Researcher: The target is a bacterial MORN repeat-containing protein: MNEYLKKITDGDRISLLREDFLQEGEGTIAFPDGGSYTGSFHPGRFSGSGKYTWPDEAVYNGQWEDGLPNGTGWMILPDGRIYDGEWRDGMPHGTGTETLAEGGRYDGEWLMGQKSGKGMMIFADGKKYDGEWDHDVCHGQGTLHFADGSRYTGIWKDGDFFGKGTLTLASGSSFEGEWKGEEFIMH

The starting minibinder is: MLDIFEIILAILLALENPEDFTVETPDGKKYEVIYEINDDGQDVFVVKNEDGEVEARIIFDFNQ

The two are predicted to dock like this:
Amino acid sequence: MNEYLKKITDGDRISLLREDFLQEGEGTIAFPDGGSYTGSFHPGRFSGSGKYTWPDEAVYNGQWEDGLPNGTGWMILPDGRIYDGEWRDGMPHGTGTETLAEGGRYDGEWLMGQKSGKGMMIFADGKKYDGEWDHDVCHGQGTLHFADGSRYTGIWKDGDFFGKGTLTLASGSSFEGEWKGEEFIMH
Amino acid sequence: MLDIFEIILAILLALENPEDFTVETPDGKKYEVIYEINDDGQDVFVVKNEDGEVEARIIFDFNQ
Repeated sequence: MNEYLKKITDGDRISLLREDFLQEGEGTIAFPDGGSYTGSFHPGRFSGSGKYTWPDEAVYNGQWEDGLPNGTGWMILPDGRIYDGEWRDGMPHGTGTETLAEGGRYDGEWLMGQKSGKGMMIFADGKKYDGEWDHDVCHGQGTLHFADGSRYTGIWKDGDFFGKGTLTLASGSSFEGEWKGEEFIMH
Repeated sequence: MLDIFEIILAILLALENPEDFTVETPDGKKYEVIYEINDDGQDVFVVKNEDGEVEARIIFDFNQ
């Protein structure tokens, strides 16, 4: 996603906008590499609503400010990955949904292009994490739900299990435990 | 490690007849689980990854 977004601010593309000057309004510009933009402009910059297509057919469609995705929008990558949600300064921000190419879905909060805050991930194998995130990993309080109806509620740190937690089986039986380093002590 | 609780569920089934076993998680990773009894008399299941490295020890405290 980052490499696609960097092309939007490419100096050669920016120069084409200034040389092929469009007044405030709507239009279409095709870039030499086969990409294009269709939508609104504020002199020399993408603004308002617009659709940006990359040469490999990745697409962003949504709101723009100062030549960058800003507001609401969706982006589809050629491999089938989708982000649909809020954007700021060309990055996922606020709330949004990511659908992964191989299956799986994240619904939750984003900061500077990364999963951060509260979110729910449904994994391709049917597991579900509902809890806190930081820098694209599980971090803080959360609950991991298993396909069989069992669940684990506890603390995550940098994507790893940490501290106390409770494993509840589908039967309703529960086990308390605690991580001490690489040891999980069940009571 | 998101897979550890899949392994713990398998370990809970093995407690009635403890022995070494292997488990394959849904992502296709294989783990070797080695049963032992520690110096305190507690059941311990040592979880090893495909490289032979210990990822976790699951310890049962029978004082509950």

Modeller: All structures and outcomes here are computed, and none is confirmed by experiment.

Researcher: The first design carries I4P, A56R and F60L. In the binder, helix residue Ile4 touches target Phe161 and Trp179, while strand residues Ala56 and Phe60 graze Trp179 and contact Met186, respectively. Does it at least match the start?

Modeller: Yes, it is predicted to surpass it, becoming the best design so far. The binder shifts, Pro4 meets target Asp160 and Phe161, and Leu60 keeps Met186. Arg56 gains a salt bridge to Asp160, a plausible contributor.

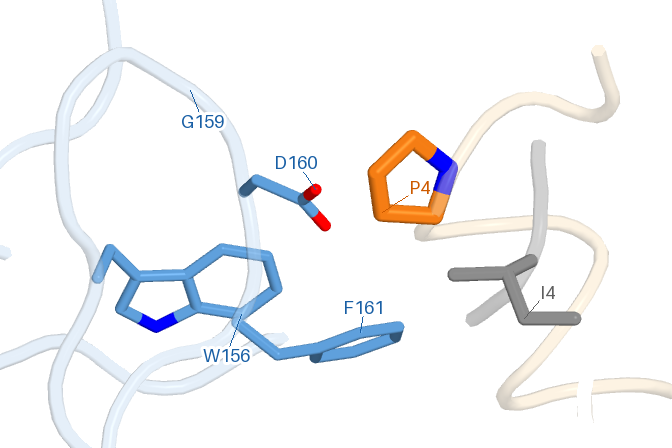
I4P near Asp160 and Phe161, with the old side chain gray, the new orange and target residues blue. Dashes in these pictures mark polar contacts in a single prediction; the discussion ignores those that don't recur across predictions.

Researcher: Is binding lost with E55K and R56N? Glu55 grazes target Glu182, and Arg56 pairs with Asp160.

Modeller: Yes, predicted binding declines sharply. Asn56 hydrogen-bonds to the backbone of target Glu182 but, being short and neutral, probably cannot replace the salt bridge.

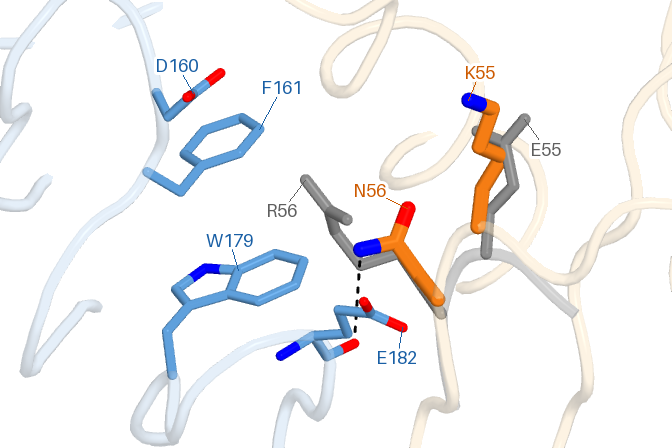
R56N and E55K near target Asp160, Trp179 and Glu182.

Researcher: Would E16K, R57E and I59L improve the binder? Glu16 brushes target Leu169, while Arg57 and Ile59 make backbone hydrogen bonds along the target's Glu182–Met186 stretch.

Modeller: Probably not; it looks far worse, with no reliable placement predicted. Glu57 might be repelled by target Glu182 and Glu183.

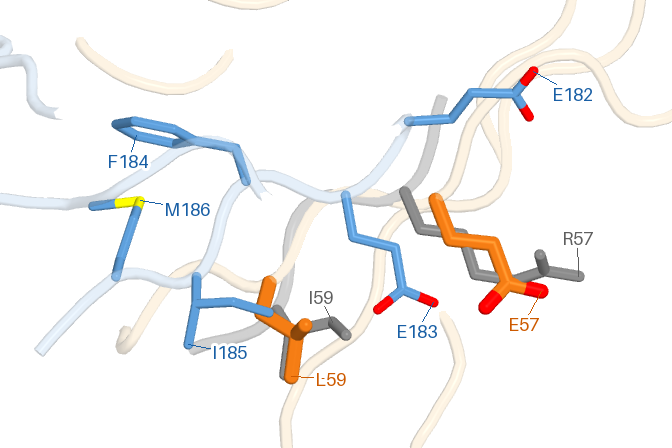
I59L and R57E overlaid on the earlier pose beside target Glu182–Met186.

Researcher: How would L12V, E16Y and E55R change engagement? Helix residue Leu12 rests on target Phe146, Ser150 and Leu167; Glu16 and Glu55 are peripheral.

Modeller: Predicted engagement weakens greatly. Val12 keeps target Leu167 but otherwise moves toward Leu169, Phe175 and Met186, while Tyr16 and Arg55 contribute little contact. Valine's shorter reach and poorer helix propensity may matter.

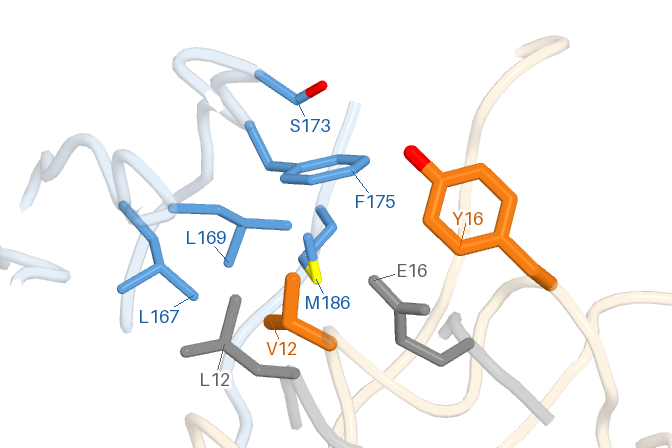
L12V and E16Y with target Leu167, Leu169 and Phe175.

Researcher: Characterise P4L, F5Y and E55K. Pro4 touches target Asp160 and Phe161, Phe5 nestles among Phe123, Tyr129, Leu144 and Trp156, and Glu55 skims Glu182.

Modeller: Impaired binding is predicted. The binder shifts, Leu4 reaches target Trp179, and Tyr5 hydrogen-bonds to Asp148 and Ser150. Its hydroxyl may draw the ring out of its hydrophobic pocket.

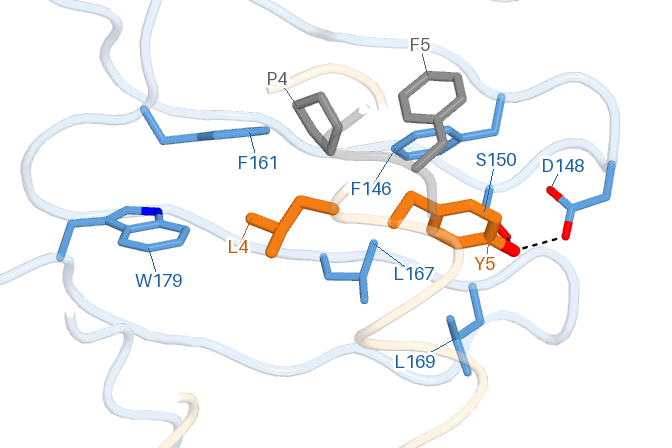
F5Y and P4L with target Asp148, Ser150 and Trp179.

Researcher: Do I8V, L15F and V54K clear the bar of the best design so far? On the helix, Ile8 contacts target Leu144, Phe146, Tyr152 and Phe161, and Leu15 contacts Leu169, Phe175 and Met186. Loop residue Val54 grazes Glu182.

Modeller: No, the prediction falls far short. Val8 loses target Leu144, Phe15 keeps the same partners, and Lys54 has none. The smaller valine may underfill the hydrophobic surface.

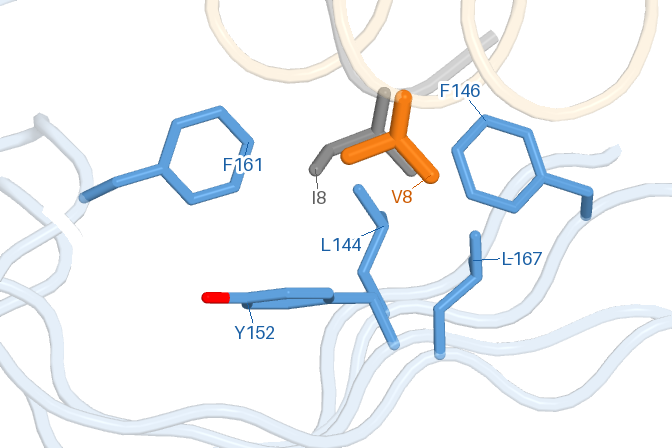
I8V among target Leu144, Phe146, Tyr152 and Phe161.

Researcher: Is binding lost with I7T and L9E? These helix residues touch target Phe161 and Phe146, respectively.

Modeller: No, a gain is predicted, making this the best design so far. Both contacts persist, Thr7 adds target Trp179, and Glu9 forms a salt bridge with Lys127. Glutamate plausibly suits this edge, where its stem can pack while its charge pairs.

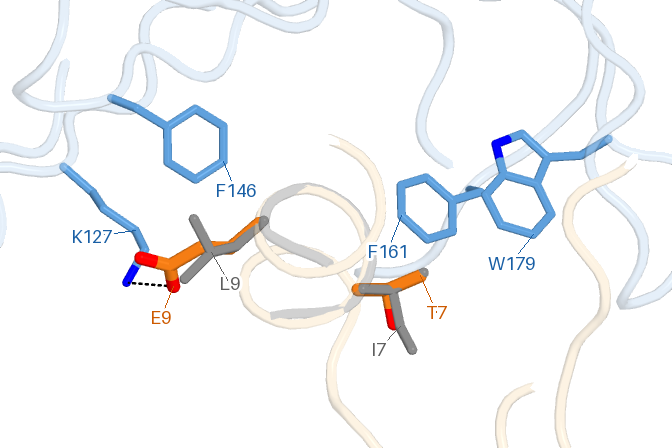
I7T and L9E with target Lys127, Phe146, Phe161 and Trp179.

Researcher: Would L60Y and F62M help? Leu60 touches target Met186, and Phe62, just past the strand, covers Phe175, Met186 and His187.

Modeller: Probably not; the prediction looks much worse. Tyr60 reaches all three target residues, but Met62 makes no lasting contact. A ring at 60 apparently cannot stand in for one at 62.

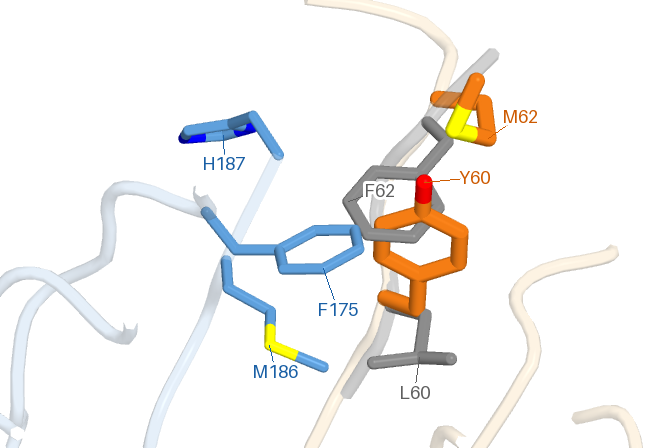
L60Y and F62M near target Phe175, Met186 and His187.

Researcher: How would E9L, A14F and R56K affect engagement? Glu9 pairs with target Lys127, Ala14 has no partner, and Arg56 now bridges Asp160 and Glu182.

Modeller: It weakens markedly in the model. Those salt bridges vanish, Phe14 finds no partner, and binder Arg57 loses its backbone hydrogen bonds. Lysine may lack the reach and flat packing surface of arginine.

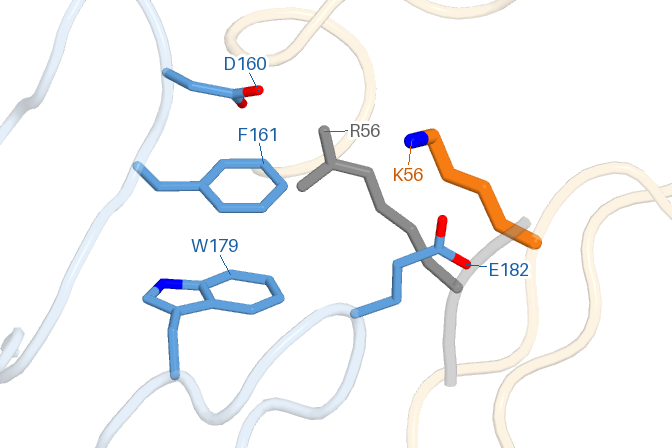
R56K near target Asp160, Trp179 and Glu182.

Researcher: Characterise T7G, L15A and R56K. Thr7 and Arg56 both lean on target Phe161 and Trp179, and Leu15 on Phe175 and Met186.

Modeller: Severely impaired binding is predicted, without a dependable pose. Glycine and alanine remove packing surface, and glycine may loosen the helix, but lysine could share the blame.

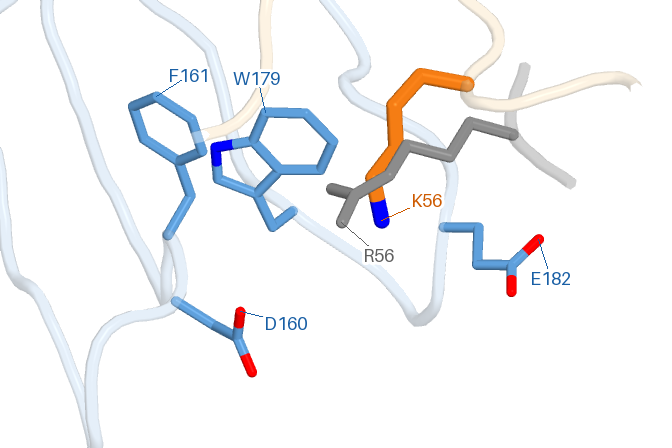
R56K beside target Asp160, Phe161 and Trp179.

Researcher: Do P4K, L60F and D61V match the best design so far? Pro4 touches target Trp156, Asp160 and Phe161, Leu60 touches Met186, and Asp61 bonds to that methionine backbone to backbone.

Modeller: No, they fall far short in the prediction. The binder's position is uncertain, so contacts cannot explain why.

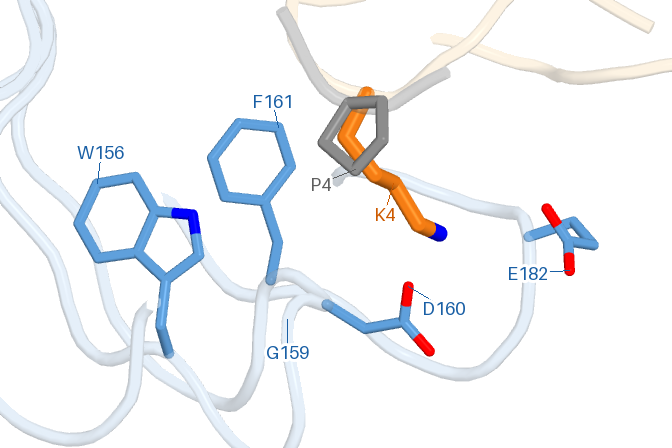
P4K near target Trp156, Asp160 and Phe161.

Researcher: Is binding lost with D3S, P26S and E55V? Loop residues Asp3 and Pro26 have no lasting target contact, and Glu55 grazes target Glu182.

Modeller: No, predicted binding improves, giving a new best design so far. The replacements touch no more than before, so direct contacts don't explain it. Removing acids near an acidic target might help.

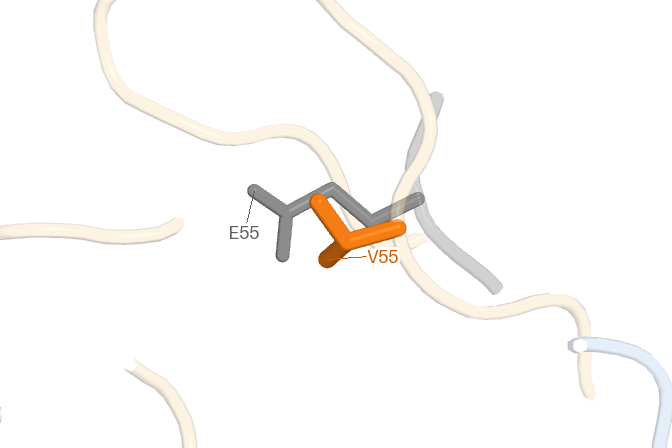
E55V, with no target residue close enough to draw.

Researcher: Would T25V and Q42L make it better? Both strand positions lack steady target contacts.

Modeller: Probably not; the prediction looks about the same, so they are not kept. Neither replacement engages the target, which likely explains it.

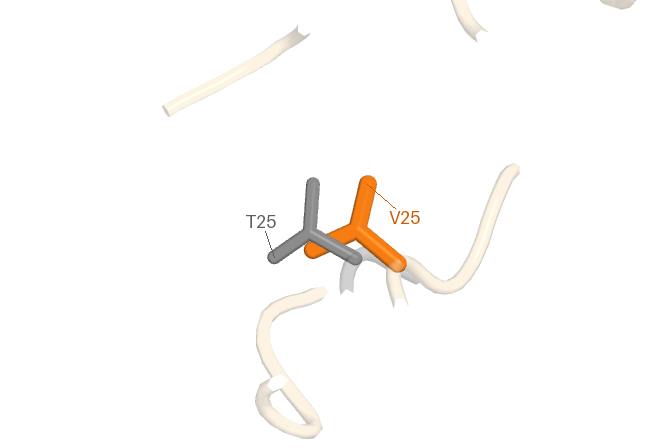
T25V, with no target residue within drawing range.

Researcher: How would Y35K, E50K and V55L alter engagement? Tyr35 and Glu50 are off the interface, and Val55 skims target Glu182.

Modeller: Predicted engagement is essentially unchanged, and these are not kept either. The lysines find no partner and Leu55 stays marginal, suggesting tolerant positions.

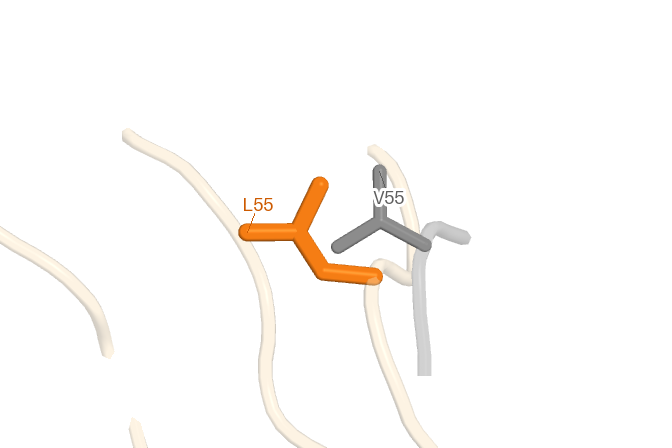
V55L, with no target residue near enough to show.

Researcher: Characterise P4Y, R56Y and I59V. Pro4 touches target Trp156 and Phe161, Arg56 pairs with Asp160, and Ile59 rests on Ile185.

Modeller: Greatly impaired binding is predicted. Tyr4 gains contacts, including a hydrogen bond to the backbone of target Gly159, and Val59 preserves the strand pairing. Tyr56 keeps Trp179 but loses the salt bridge, a likely cost.

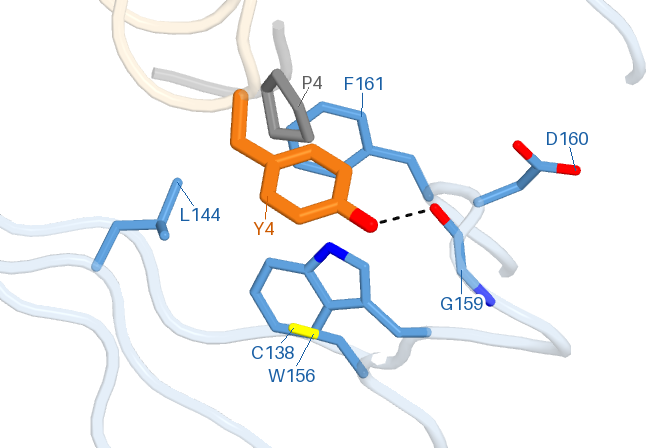
P4Y among target Leu144, Trp156, Gly159 and Phe161.

Researcher: Which design is best overall?

Modeller: The one combining I4P, A56R, F60L, I7T, L9E, D3S, P26S and E55V, predicted to bind far better than the start: MLSPFETIEAILLALENPEDFTVETSDGKKYEVIYEINDDGQDVFVVKNEDGEVVRRIILDFNQ

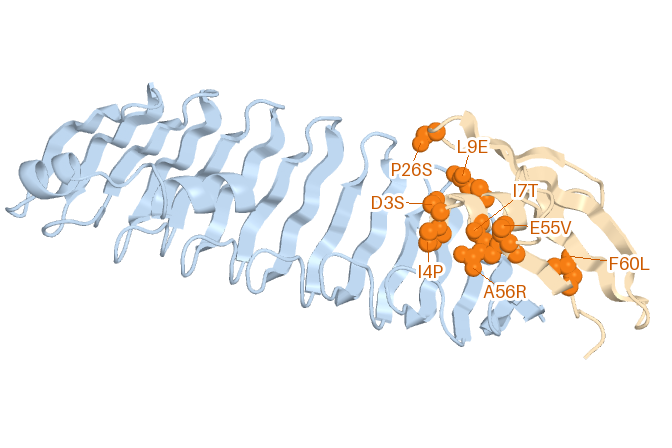
The final complex, target pale blue and binder pale orange, with changed side chains as orange spheres.

Researcher: What does this target want from a binder?

Modeller: The predictions favor a helix laying hydrophobic Phe5, Ile8, Ile11, Leu12 and Leu15 across the target's aromatic-rich sheet, with compact Pro4 and Thr7 by target Phe161. Alongside, binder Arg57, Ile59 and Asp61 pair through their backbones with target Glu182–Met186, and Phe62 adds a ring against Phe175. At the edges, they favor Glu9 facing target Lys127 and Arg56 facing Asp160.

They disfavor shrinking the helix's hydrophobic residues, a hydroxyl at 5, an acid at 57, and replacing Phe62 or Arg56, even with lysine at 56. Since mutations always come in groups here, each single-residue preference remains an inference.